Interviewer: The target is a DUF3024 domain-containing protein from Flavilitoribacter nigricans: MLEKVAQIFKLQHRNQHLYVMEEKQALAKARYYAMEYVEENRPPLHLRDKVDLGFSLDNRELRIFEIRPVYNDPEIKIESDVARAKYIKSRDIWKVYWKRANGNWEPYRPGGDSEVDDITEFFSLLDEDKYGAFWG

The starting nanobody is: QVQLQESGGGLVQAGGSLRLSCAASGSRARIYAMGWYRQAPGKEREQVAGIRDDGSTNYADSVKGRFTISRDNDTVYLQMNSLKPEDTAVYYCAANKGPYRLGPDEYAYWGQGTQVTVSS

Designer: All structures and outcomes here are computed predictions, untested by experiment.

Interviewer: The first round changes the binder's CDR3 with P99A. What happens?

Designer: The proline rests against the target's N41, L53 and W135. With alanine, predicted affinity is higher, and this becomes the working design. A99 keeps N41 and W135 but loses L53, so the benefit may come from freeing the backbone from proline's ring.

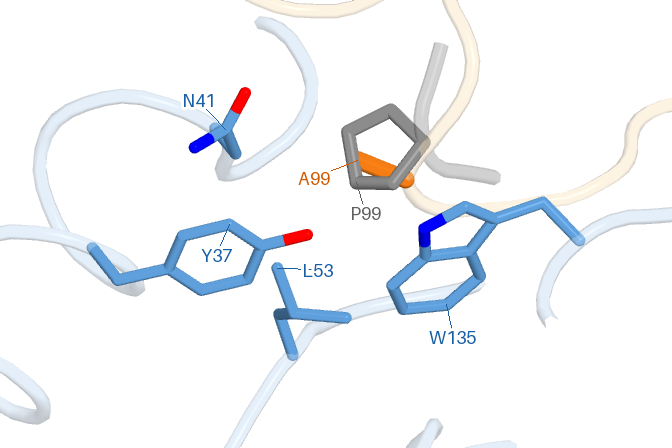
P99A beside target Y37, N41, L53 and W135, with the old side chain gray, the new one orange and target residues blue. Throughout, dashed lines are the polar contacts of just the one model drawn; some don't hold up in repeat predictions, and the text doesn't count them.

Interviewer: What about Y100R, E106S and Y109L, all in CDR3?

Designer: Y100 lies against target P43 and V51, E106 forms a salt bridge with target K50, and Y109 meets target P44. Predicted binding is much weaker, and no reliable pose emerges. Losing two aromatic rings and a charge pair could all contribute.

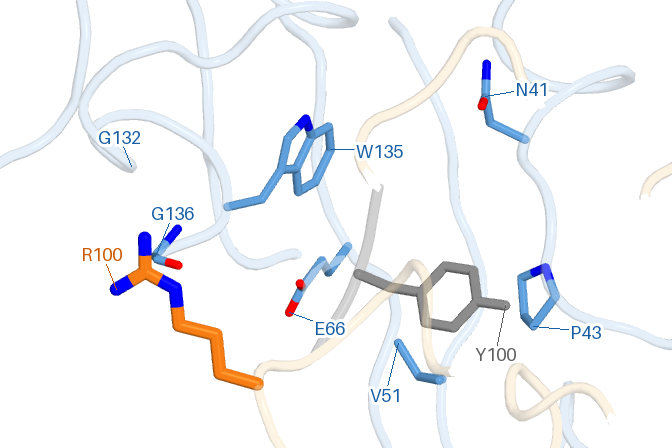
Y100R overlaid on the earlier pose, near target P43, V51 and E66.

Interviewer: And Y100F with P104E?

Designer: Y100 contacts target P43 and V51, while P104, also in CDR3, has no lasting partner. The pair is predicted to bind better, and both join the working design. F100 adds target R42, and binder Q1 gains a backbone-to-backbone hydrogen bond with target E40. E104 makes no steady contact, which points toward the phenylalanine without isolating it.

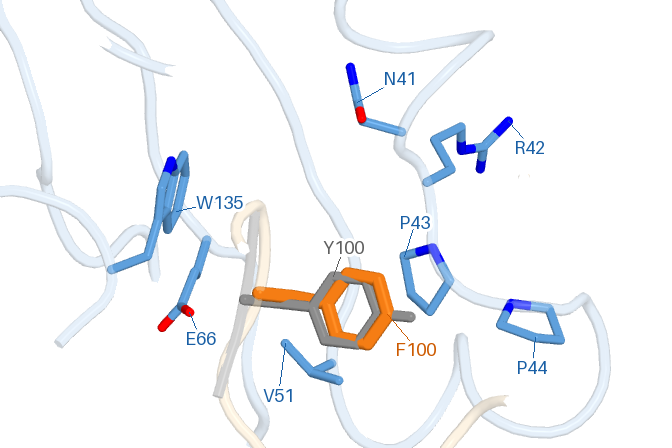
Y100F with target R42, P43 and V51.

Interviewer: How does A99R fare?

Designer: Alanine sits against target N41 and W135. Arginine makes predicted affinity far lower, so A99 stays. The binder cannot be placed confidently; a long, charged side chain probably fits poorly here.

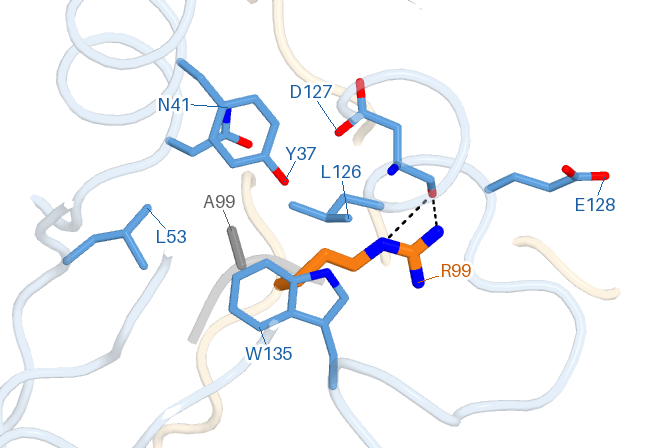
A99R among target Y37, N41, L53 and W135.

Interviewer: Next come A29V in CDR1, with K97D and L102A in CDR3.

Designer: A29 grazes target N41 and D127, and L102 brushes target L47, K50 and V51. K97 hydrogen-bonds to the target's E40 backbone and N41. This is expected to be a much weaker binder, with no dependable pose. Aspartate may be too short for lysine's bonds and repelled by E40, though the other changes could share the blame.

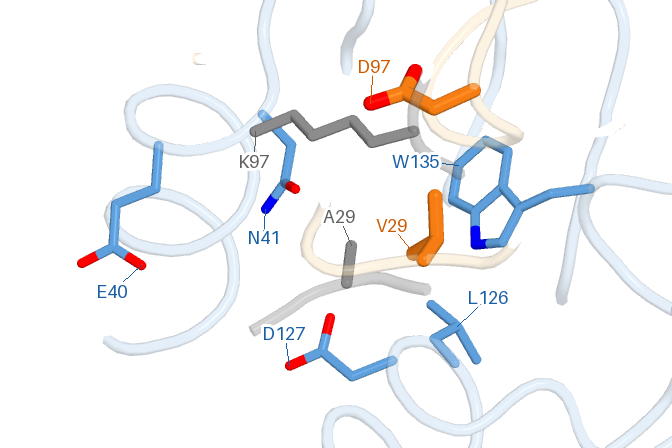
A29V and K97D near target E40, N41 and D127.

Interviewer: What do R30I and E106W do?

Designer: R30, in CDR1, hydrogen-bonds to the target backbone at D127, D129 and K130, while E106 pairs with target K50. Predicted binding is far weaker, and the placement is uncertain. Hydrophobic side chains presumably cannot replace those polar interactions.

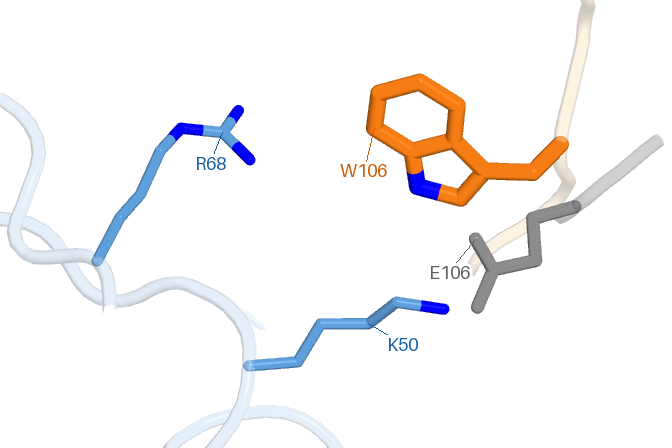
E106W overlaid on the earlier pose, beside target K50 and R68.

Interviewer: And G98N alone?

Designer: This CDR3 glycine only skims target N41 and W135. The variant is predicted to bind much worse. With no trustworthy pose, I can only suggest that a polar amide suits the surface beside W135 poorly.

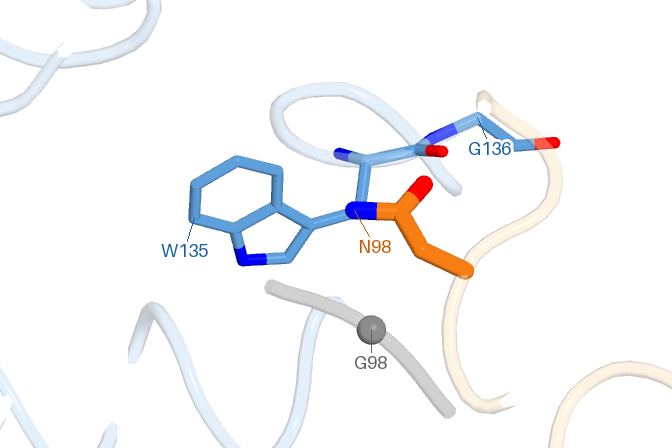
G98N overlaid on the earlier pose, near target W135 and G136.

Interviewer: Suppose Y32S comes with A108V?

Designer: Y32, in CDR1, hydrogen-bonds to target D129 and lies against it, W135 and G136. A108, in CDR3, touches target P44. Predicted affinity is much lower, leaving the contacts unresolved. Serine probably cannot cover tyrosine's patch, and valine might crowd P44.

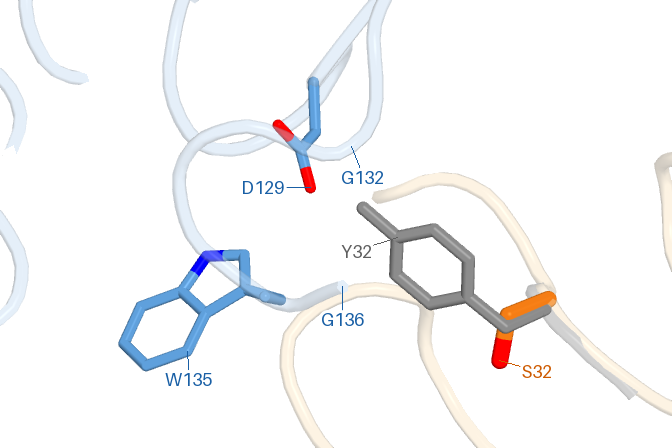
Y32S overlaid on the earlier pose, with target D129, W135 and G136.

Interviewer: What about two lysines, R30K and E106K?

Designer: R30 holds the target backbone around D129, and E106 bridges to target K50. The result is expected to be a far weaker binder, and its pose is unclear. K106 may repel K50, while K30 keeps the charge but lacks arginine's spread of hydrogen-bond donors.

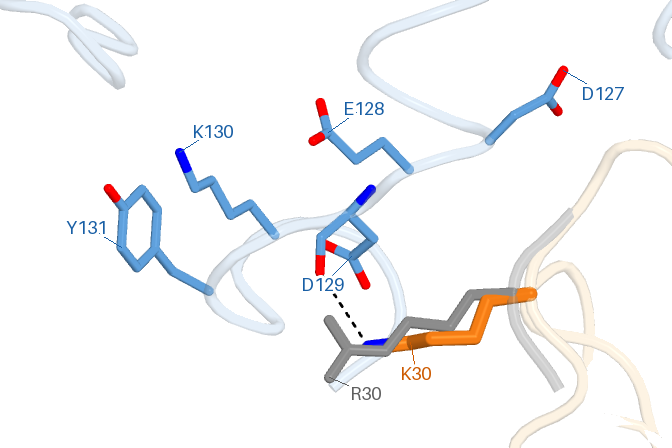
R30K beside target D127, E128, D129 and K130.

Interviewer: How does the round with A29Y, R30H and G98V go?

Designer: A29 lightly touches target N41 and D127, G98 skims target N41 and W135, and R30 makes its bonds to the target backbone. Predicted binding is much weaker, without a credible pose. Histidine's shorter reach or tyrosine's bulk could be responsible, and valine's own effect cannot be separated.

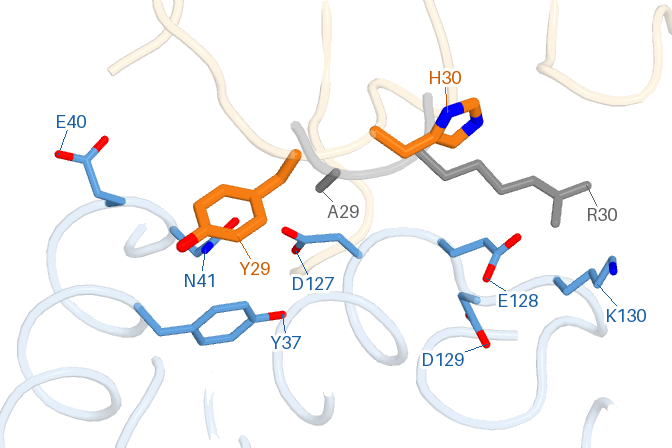
R30H and A29Y near target N41, D127 and D129.

Interviewer: And A99R together with R101L?

Designer: A99 meets target N41 and W135. R101, in CDR3, leans on W135, forms a salt bridge with target E66, and bonds through its backbone to E66 and target R68, despite R68's like charge. Predicted affinity is far lower, with no settled pose. A99R was already damaging alone, so this says little about leucine.

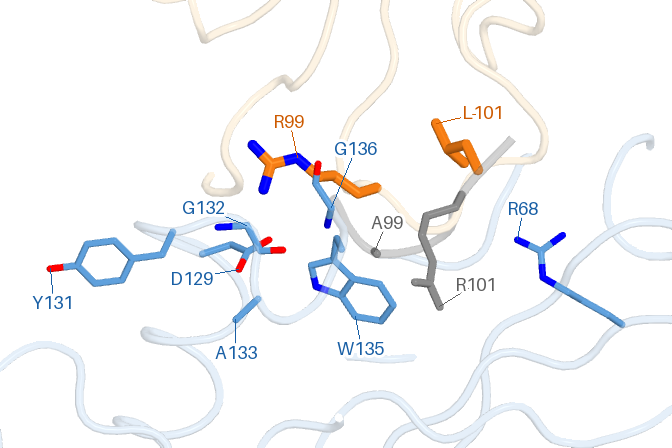
A99R and R101L overlaid on the earlier pose, near target R68, W135 and G136.

Interviewer: What happens with K97H?

Designer: Lysine hydrogen-bonds to the target's E40 backbone and N41. Histidine is predicted to bind worse, so K97 stays. H97 still touches N41 but makes neither bond, probably for lack of reach. Binder R28 gains a salt bridge to E40, but binder Q1 loses its backbone bond there, R101 its bridge to target E66, and E106 its packing against target K50.

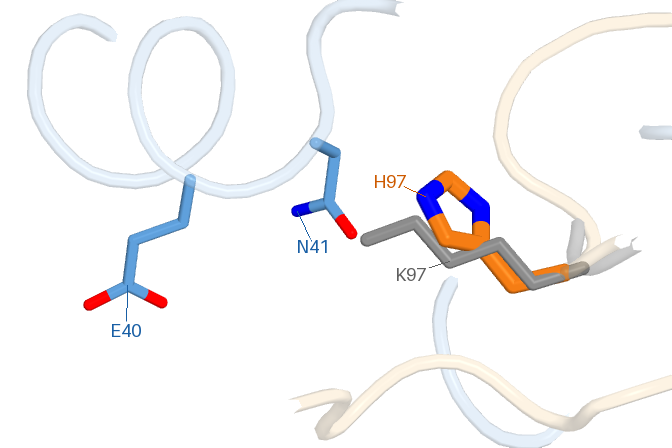
K97H with target E40 and N41.

Interviewer: And Y32F?

Designer: Tyrosine covers target D129, W135 and G136 and hydrogen-bonds to D129. Removing just its hydroxyl leaves predicted binding much weaker. No pose is convincing, but the result suggests the hydrogen bond matters and the ring alone is insufficient.

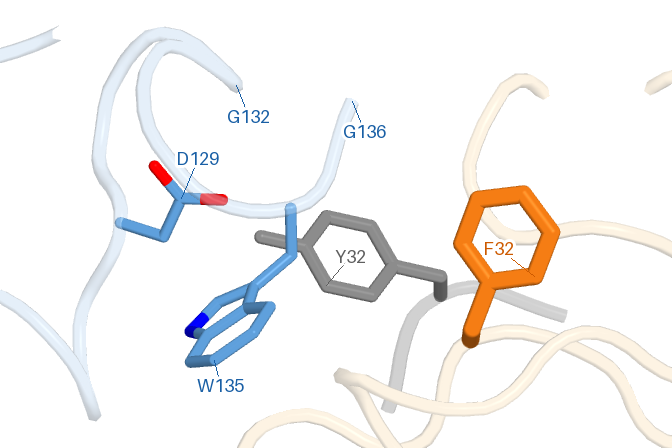
Y32F beside target D129, G132, W135 and G136.

Interviewer: What does Y109K do?

Designer: Y109 rests on target P44. With lysine, predicted affinity is far lower and the binder has no clear placement. Aromatic rings stack well against proline, which a flexible, charged chain probably cannot imitate.

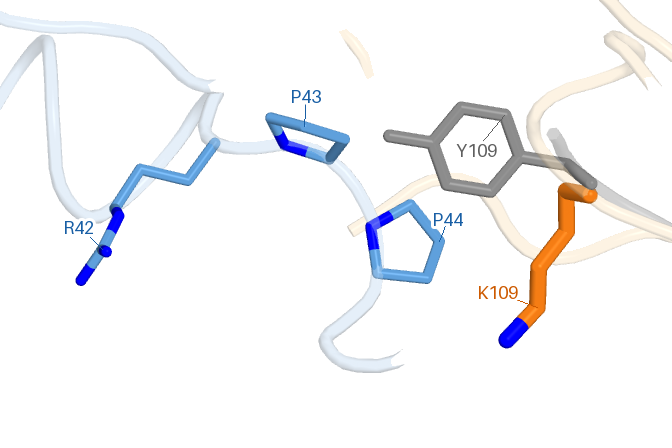
Y109K overlaid on the earlier pose, near target R42, P43 and P44.

Interviewer: How about M34F, G98I and F100Q together?

Designer: M34, in CDR1, has no stable target contact. G98 skims target N41 and W135, and F100 lies against target R42, P43 and V51. This is expected to be a stronger binder, and all three enter the working design.

I98 packs against target D127 and W135, so there is room for a hydrophobic side chain. Q100 hydrogen-bonds to the target backbone at N41 and R42, while F34 makes no steady contact. Binder A29, R30 and L102 gain contacts with target D127, E128 and P43, respectively. Binder Q1 loses its backbone bond to target E40, and R101 its links to target E66. The new packing and bonds plausibly outweigh those losses, but no single change can take the credit.

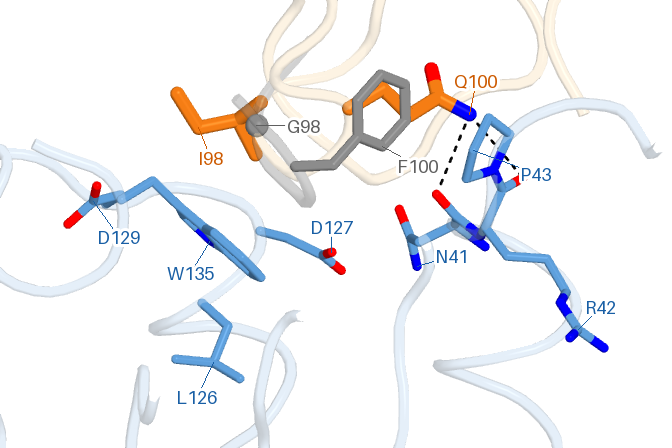
F100Q and G98I with target N41, R42, D127 and W135.

Interviewer: What if A99P now restores the proline?

Designer: A99 still contacts target N41 and W135. The reversal is predicted to bind much worse. Proline regains target L53, binder R30 bridges to target D129, and binder Q100 meets target P43, but binder K97 and L102 lose their packing on N41 and P43. The contacts don't explain so large a drop; proline may constrain the loop unfavorably.

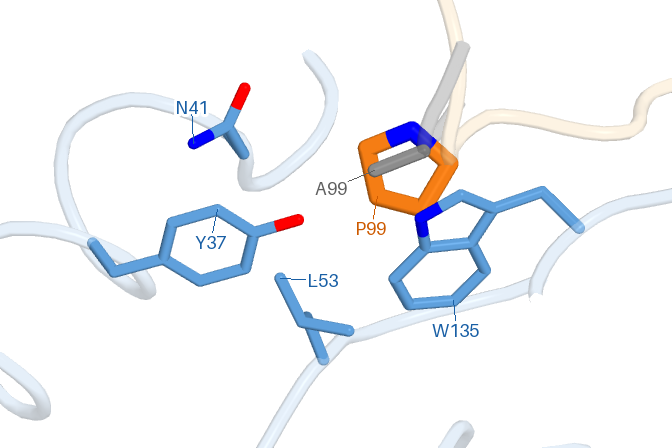
A99P among target Y37, N41, L53 and W135.

Interviewer: Which design is best overall?

Designer: The one carrying M34F, G98I, P99A, Y100Q and P104E, with a confidently modelled interface and far higher predicted affinity than the start: QVQLQESGGGLVQAGGSLRLSCAASGSRARIYAFGWYRQAPGKEREQVAGIRDDGSTNYADSVKGRFTISRDNDTVYLQMNSLKPEDTAVYYCAANKIAQRLGEDEYAYWGQGTQVTVSS

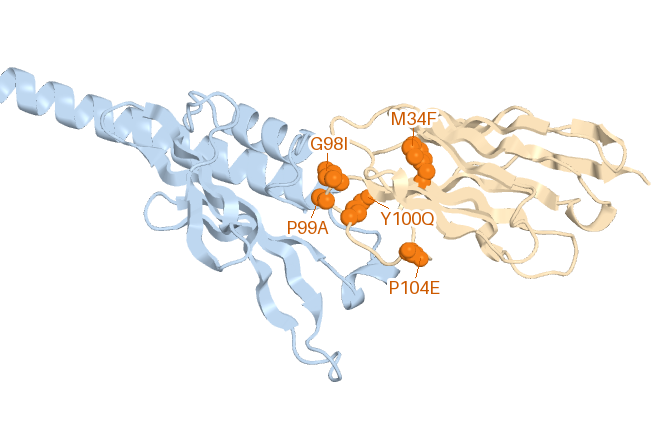
The final complex, with the target pale blue, the binder pale orange and side chains that differ from the start as orange spheres.

Interviewer: So what does this target want from a binder?

Designer: The predictions favor a CDR3 that combines hydrophobic packing with hydrogen bonds to the target backbone. Binder I98, a small A99 and R101 gather around target W135, while the long donors K97 and Q100 reach target E40 through R42. Binder L102 covers target P43, L47 and V51, A108 meets target P44, and an acidic E106 pairs with target K50. In CDR1, R30 holds the target backbone from D127 to D129. Several of these preferences rest on combined changes.

Single changes favor keeping binder Y32 and Y109, although neither is among the final pose's main contacts. They also argue against histidine at binder position 97, asparagine at 98, and proline or arginine at 99.